# Tuning a nanobody against immunity protein 26

The target is immunity protein 26 of a polymorphic toxin system, from Bacteroidota.

Target sequence: MIKSQLILDIFDLIFEDFEFEERLRHQIPFLKEGKTEHSTIGLFVYFDAERGIEKYKIPTENIETKDINGNAIERIDGVHLKNSELKILADINVHIKAGIIDCVEIWNMINDYPTTEPSKYELEQVWVKSKKRKLIRD

Starting nanobody, numbered sequentially along the chain: EVQLVESGGGLVQTGGSLRLSCTASGSLSNFLFMGWYRQVPGTQYELVAGIKISGYPYYEDSVKGRFTISRDNAKNTLYLQMNSLKPEDTGMYYCAGRQFDGDSLSWGQGTQVTVSS

Predicted structure:
């Protein structure tokens, strides 16, 4: 079970209007937080998937995103994380592996990223045809 | 390892236009994100416009409708078209990018944009 409110809020916004939104949302109860990999500018939160998640796999063959070695990877984006006091304007990617939610990547576009998860923040949808929903935690 | 080189800066009058170019020594397809940043001396870097490999552009509010970011992967070049320039757009403009597994941004050397009143 995911304990981070920030991660749950990210999922709430980032899957909206995605073709397989319903299936991805059904995966969430089967996820628990695993390893977190920190970098200077951000982090990756990896998930461990519980048995039964497989029935909610999504097709991913048309996503053309590449890793540093040129291998195709699948990701969903379109949400920014903001906190001006902490100098955060961060881009968010949800990585999909074999049709299953694999990790959340947060990386700050304007500064180093703090090692402690912010409890105050704003999330905003930024893709062109989004509703531009904002979610604020104070 | 990857070098980014900006060009197209200069002196322009209010209301004028400039087009900035940023050429990469490697493939732009290796960048998850590329952006244009600006700095007035003594201030923080400001992300002016950014574009992800997925094609989602981002614009800072003060430049929306006036600036257009684009990338041409075949030419390994990132562009910033700047229209209706104002004196407050004056600053050093940097091209920067993040590779998929990079721990930081790769930065260019900067190109000066000066908008006279």
């Amino acid at each position: 079970m995911i304990k981070s409110q920030l991660i749950l809020d990210i999922f709430d916004l980032i899957f909206e209007d995605f073709e397989f939104e319903e299936r991805l949302r059904h995966q969430i109860p089967f996820l628990k937080e695993g390893k977190t990999e920190h970098s200077t500018i951000g982090l990756f939160v990896y998930f461990d998937a519980e048995r039964g998640i497989e029935k909610y796999k999504i097709p991913t063959e048309n996503i053309e995103t590449k890793d540093i070695n040129g291998n195709a990877i699948e990701r969903i984006d379109g949400v920014h994380l903001k906190n001006s006091e902490l100098k955060i304007l961060a881009d968010i990617n949800v990585h999909i592996k074999a049709g299953i939610i694999d990790c959340v990547e947060i990386w700050n576009m304007i500064n180093d990223y703090p090692t402690t998860e912010p409890s105050k923040y704003e999330l905003e949808q930024v893709w062109v045809k989004s509703k531009k929903r904002k979610l604020i935690r104070d | 390892e990857v070098q980014l080189v900006e060009s197209g800066g200069g002196l322009v009058q209010t209301g004028g236009s400039l087009r900035l170019s940023c050429t990469a020594s490697g493939s732009l397809s290796n960048f998850l994100f590329m952006g244009w940043y600006r700095q007035v001396p003594g201030t923080q870097y400001e992300l002016v416009a950014g574009i992800k490999i997925s094609g989602y552009p981002y614009y800072e509010d003060s430049v929306k409708g006036r600036f257009t970011i684009s990338r041409d992967n075949a030419k390994n070049t990132l562009y910033l078209q700047m229209n209706s320039l104002k004196p407050e757009d004056t600053g050093m403009y940097y091209c920067a990018g993040r590779q998929f597994d990079g721990d930081s941004l790769s930065w260019g050397q900067g190109t000066q944009v000066t908008v006279s009143s």

Nothing here was measured: every structure and binding effect is a computed prediction.

## 1. L32V/P57S/F100R

The binder's F100, in CDR3, rests against the target's T65 and R75. L32 in CDR1 grazes target R75, N93, E105 and W107, and P57 in CDR2 brushes target V128. What impact does L32V/P57S/F100R have on binding strength?

Result: Predicted binding strength decreases, so the starting design remains the baseline.

The binder shifts, and its K52, S54 and Y56 lose contacts with target D77. R100 only skims target D67 and I73. A positive charge may be a poor replacement for a ring beside target R75, though the other changes could contribute.

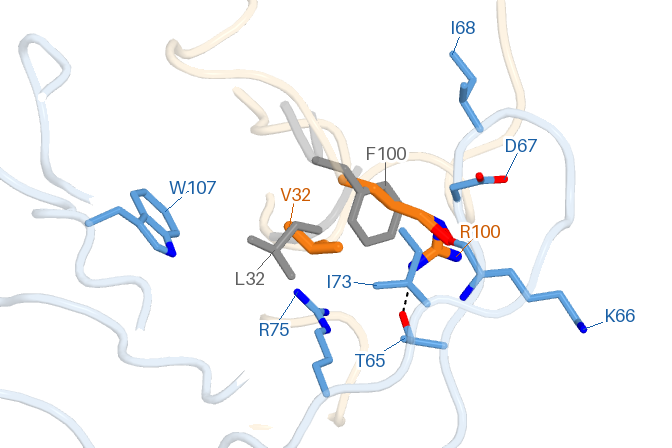
F100R and L32V near target T65, D67, I73 and R75, with old side chains gray, new ones orange and target residues blue. The close-ups each come from a single predicted structure, whose polar contacts are dashed; the text follows the consensus of the predictions, so the two can differ.

## 2. F33S/Y56H

The binder's F33, in CDR1, packs against target W107 and M109, while Y56 in CDR2 lies on target D77 and W127. Does F33S/Y56H make a better binder?

Result: No, it is predicted to be much worse. The baseline stays.

No reliable binding pose emerges. Serine cannot cover a greasy surface as phenylalanine does, which is one plausible cause.

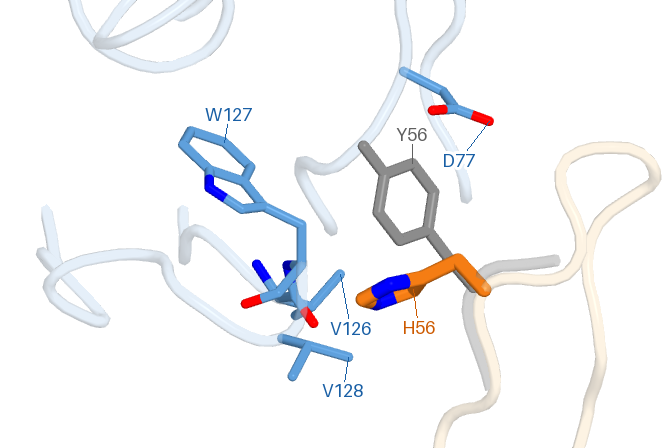
Y56H, overlaid on the baseline's pose, near target D77 and W127.

## 3. S54P/Y56R

In the binder's CDR2, S54 hydrogen-bonds to target D77, and Y56 sits against target D77 and W127. How would S54P/Y56R alter engagement with the target?

Result: It weakens modelled engagement and is not kept.

P54 packs on target T65, and R56 keeps target W127, but neither holds D77. Proline has no hydroxyl to donate a hydrogen bond, and the arginine forms no salt bridge to compensate.

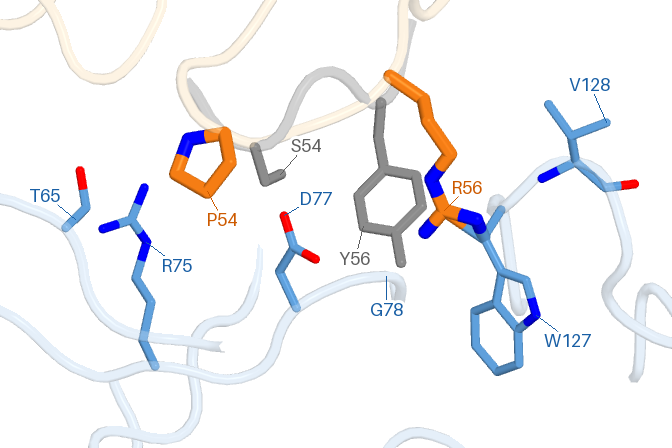
Y56R and S54P near target T65, D77 and W127.

## 4. L32F/F33E/Y56F

The binder's L32 lightly touches the area around target R75, F33 covers target W107 and M109, and Y56 meets target D77 and W127. Should L32F/F33E/Y56F be a priority to make?

Result: No, predicted binding falls sharply. The baseline stands.

The mutant has no dependable pose. Glutamate at 33 is a suspect, since burying a charge against tryptophan and methionine is usually costly.

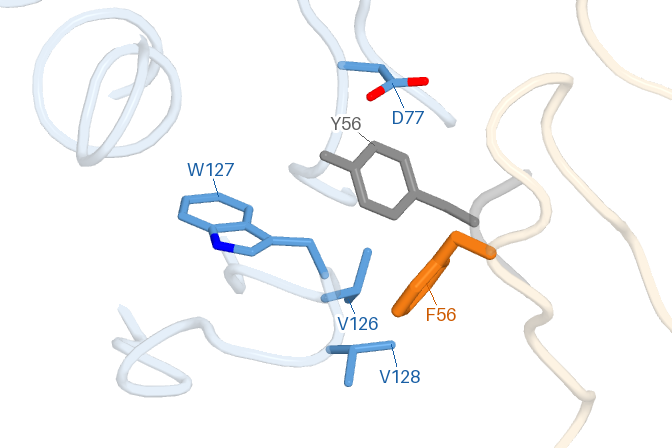
Y56F near target D77, V126, W127 and V128.

## 5. L32S/F33M/R98V

The binder's R98, in CDR3, forms a salt bridge with target E105 and leans on target W107, which F33 also covers. L32 only grazes both. What does L32S/F33M/R98V do to binding strength?

Result: Computed binding strength drops steeply, and the changes are discarded.

The binder cannot be placed with confidence. Valine has no charge for E105 and methionine no ring for W107, so either loss could matter.

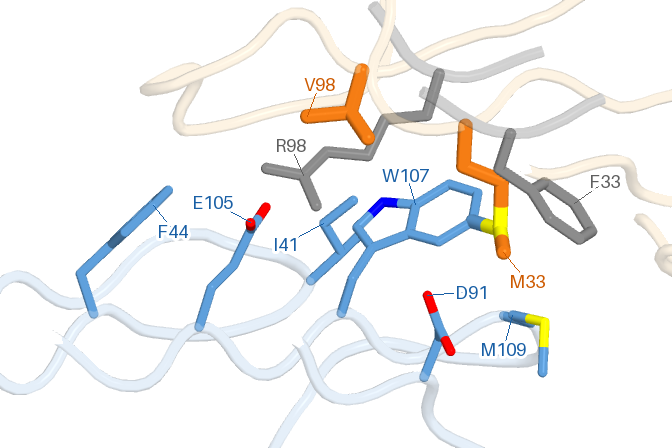
F33M and R98V near target E105, W107 and M109.

## 6. L32W/Y56N/R98Q

The binder's L32 sits loosely by target R75, Y56 contacts target D77 and W127, and R98 pairs with target E105. Is L32W/Y56N/R98Q a better binder?

Result: No, it is expected to be far worse. The baseline is unchanged.

Again the pose is uncertain. Glutamine is polar but neutral, so it cannot reproduce the salt bridge, and tryptophan may crowd position 32.

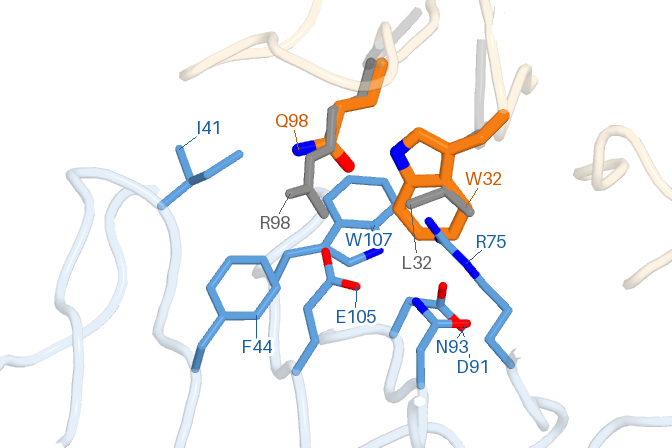
L32W and R98Q near target R75, N93, E105 and W107.

## 7. F33Y/Y56N/D101V

The binder's D101, in CDR3, barely reaches target I68. F33 lies on target W107 and M109, and Y56 on target D77 and W127. How does F33Y/Y56N/D101V affect engagement?

Result: It strengthens predicted engagement and becomes the baseline.

Y33 preserves the aromatic packing, and N56 keeps target W127. V101 now packs against target F44 and H95, ring side chains that probably suit valine better than a charged aspartate. The gain comes despite binder S54 losing its hydrogen bond to target D77, and cannot be assigned to one change. Y56N also appeared in mutant 6, which suggests its companions caused that setback.

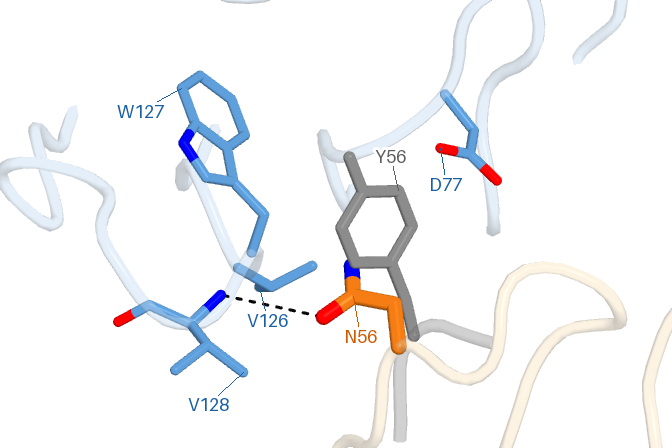
Y56N near target D77, V126, W127 and V128.

## 8. L32D/P57T

In the new baseline, binder L32 packs on target T65, and P57 brushes target V126 and V128. Does L32D/P57T deserve priority?

Result: Yes, predicted binding rises, and both changes carry forward.

D32 makes a salt bridge with target R75, while T57 stays as peripheral as the proline. Binder S54 and N56 both hydrogen-bond to target D77, and binder K52 packs on target D91 again. The new charge pair is the likeliest explanation, though replacing proline could also help CDR2 settle.

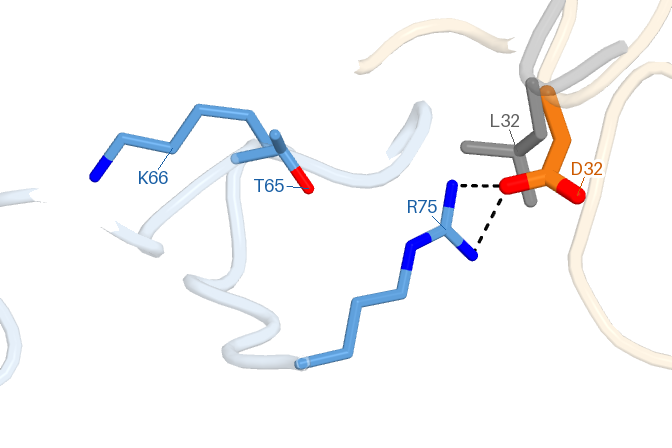
L32D near target T65, K66 and R75.

## 9. Y58N/R98W/S104T

The binder's Y58, in CDR2, packs against target H80 and L89. In CDR3, R98 engages target E105 and W107, close to the like-charged target R75, and S104 skims target I41. What is the impact of Y58N/R98W/S104T on binding strength?

Result: Modelled binding strength decreases greatly. Mutant 8 remains the baseline.

No convincing pose is found. Giving up both the tyrosine ring and the salt bridge probably outweighs any relief of repulsion from R75.

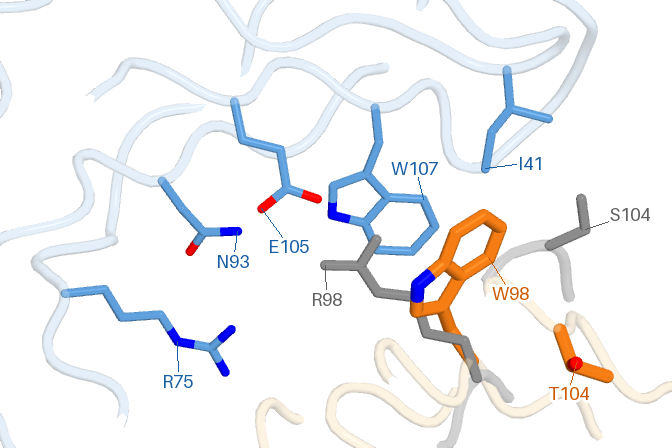
R98W and S104T, overlaid on the baseline's pose, near target I41, R75, E105 and W107.

## 10. I53F/Y58E/G102S

Binder Y58 rests on target H80 and L89. I53 in CDR2 grazes target T65 and R75, and G102 in CDR3 grazes target F44 and E105. Does I53F/Y58E/G102S improve the binder?

Result: No, the prediction is much worse, and the mutant is set aside.

E58 retains both neighbors and hydrogen-bonds to H80, while F53 and S102 hardly touch the target. However, binder F100, V101 and L105 lose packing on target I68, H95 and W107 respectively, and binder D32 approaches the like-charged target D91. Those costs may exceed the gains, and glutamate may suit the greasy L89 poorly.

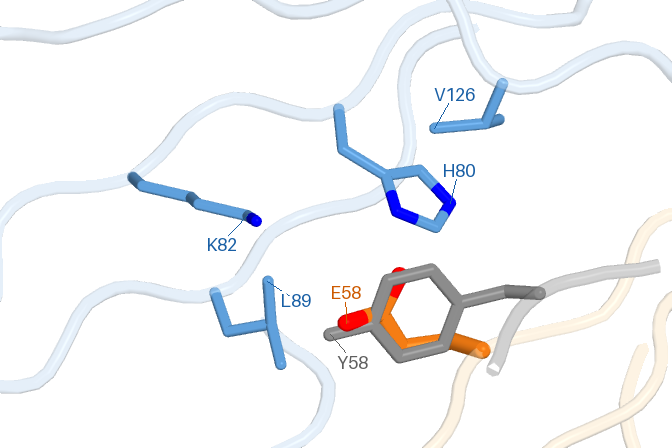
Y58E near target H80, K82, L89 and V126.

## 11. D32Y/Y33H/R98K

The binder's D32 and R98 form salt bridges with target R75 and E105 respectively, and Y33 covers target W107 and M109. How would D32Y/Y33H/R98K change engagement?

Result: It greatly weakens computed engagement. The baseline holds.

Y32 packs on target R75 and W107 and hydrogen-bonds to E105 and W107, while H33 keeps the tyrosine's partners. K98 lies against target I41 and W107 but, despite its charge, does not pair with E105. The new contacts apparently cannot replace the lost salt bridges.

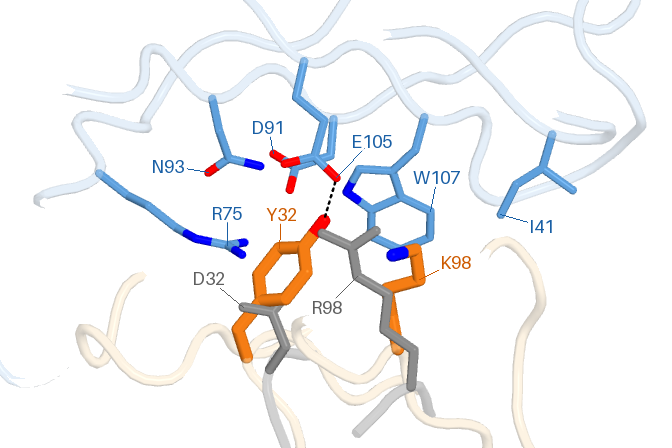
R98K and D32Y near target I41, R75, E105 and W107.

## 12. D32E/Y33H/R98G

The same binder positions are involved: D32 at target R75, Y33 at target W107 and M109, and R98 at target E105 and W107. Should D32E/Y33H/R98G move up the list to make?

Result: No, expected binding falls a long way, so it is dropped.

E32 keeps the salt bridge and H33 keeps its packing, but G98 makes no stable contact and the binder shifts. That points toward the missing arginine, although Y33H, shared with mutant 11, may also hurt.

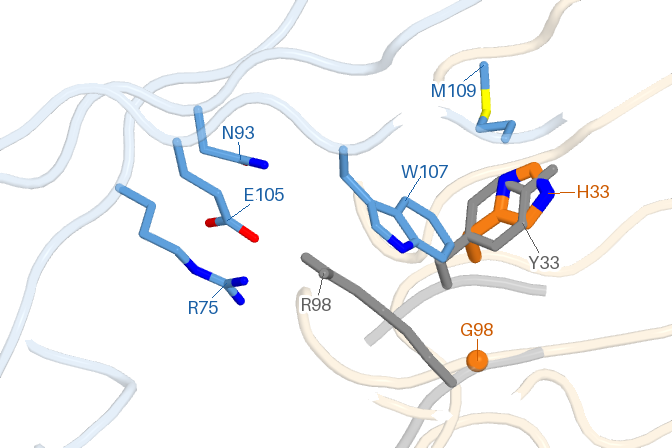
Y33H and R98G near target E105, W107 and M109.

## 13. K52D/T57W

The binder's K52, in CDR2, packs against target D91 and forms a salt bridge with it. T57 lightly touches target V126 and V128. What effect does K52D/T57W have on binding strength?

Result: Predicted binding strength declines sharply. Neither change is kept.

W57 gains packing on target V128, but D52 loses the salt bridge and sits near the negative target D77. Trading attraction for repulsion is the probable cause.

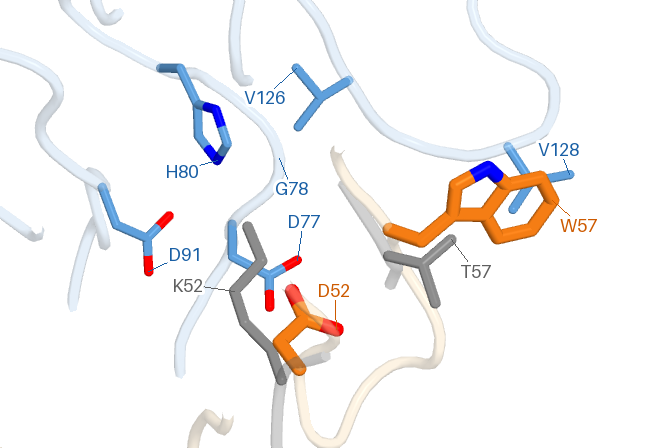
K52D and T57W near target D77, D91, V126 and V128.

## 14. Y58L/R98L/S104P

Binder Y58 lies on target H80 and L89, R98 holds target E105 and W107, and S104 just reaches target I41. Does Y58L/R98L/S104P give a better binder?

Result: No, it is modelled as far worse. Mutant 8 is still the baseline.

There is no trustworthy pose to inspect. Leucine supplies neither a ring nor a charge, and proline may distort CDR3.

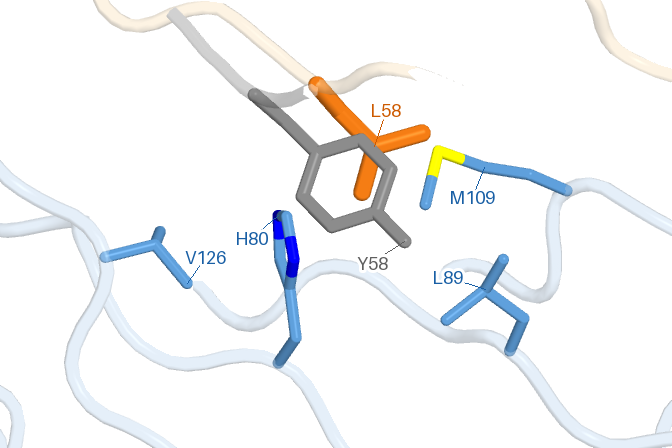
Y58L near target H80, L89, M109 and V126.

## 15. S29L/I53L/G102A

The binder's S29, in CDR1, has no consistent target contact. I53 brushes target T65 and R75, and G102 brushes target F44 and E105. How does S29L/I53L/G102A alter engagement?

Result: It strengthens predicted engagement and becomes the baseline.

L29 still has no stable contact, L53 grazes target R75, and A102 grazes target I41. Binder N30 gains packing on target I68 and binder K52 a hydrogen bond to target N93, but both also appeared in mutant 10. The contacts do not really explain this gain.

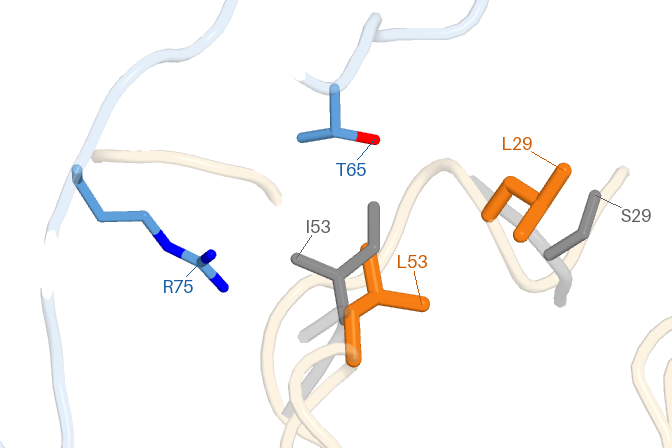
I53L and S29L near target T65 and R75.

## What this target wants

Mutant 15 is the best design overall, predicted to bind far better than the start, with a confidently modelled interface. It carries S29L/L32D/F33Y/I53L/Y56N/P57T/D101V/G102A.

Final sequence: EVQLVESGGGLVQTGGSLRLSCTASGSLLNFDYMGWYRQVPGTQYELVAGIKLSGNTYYEDSVKGRFTISRDNAKNTLYLQMNSLKPEDTGMYYCAGRQFVADSLSWGQGTQVTVSS

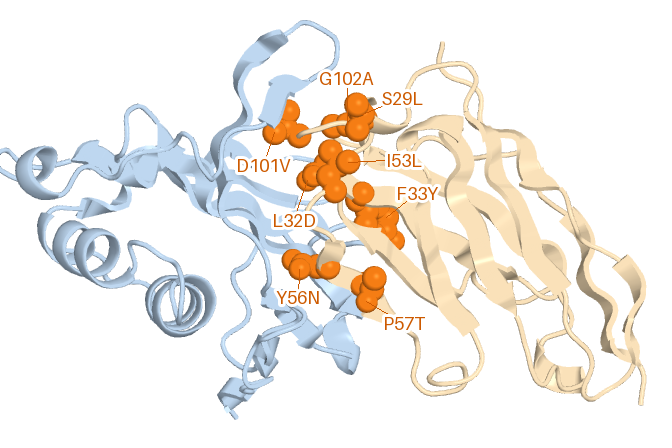
The final complex, with the target pale blue, the binder pale orange and side chains that differ from the start as orange spheres.

Every mutant combines changes, so the lessons for single positions are inferences.

The predictions favor matched charges: binder D32 for target R75, binder K52 for target D77 and D91, and binder R98 for target E105. Every mutant that replaces R98 fares far worse, even with lysine.

They also favor large aromatic residues, with tyrosine or phenylalanine at binder position 33 over target W107 and M109, and tyrosine at 58 against target H80 and L89. Binder L47 and L105 add hydrophobic packing around the first patch, and binder Y37 hydrogen-bonds to the backbone of target M109. In CDR3, F100 covers target I73 and H95, and V101 meets target F44.

Small polar side chains complete the modelled interface. Binder S54 and N56 hydrogen-bond to target D77, and binder D103 to target S39, T40 and the backbone of I41.

The predictions argue against reversing the charge at binder position 52, replacing R98, or giving up the six-membered rings at 33, 58 and 100. In these models, extra contacts elsewhere do not make up for a lost salt bridge at 52 or 98.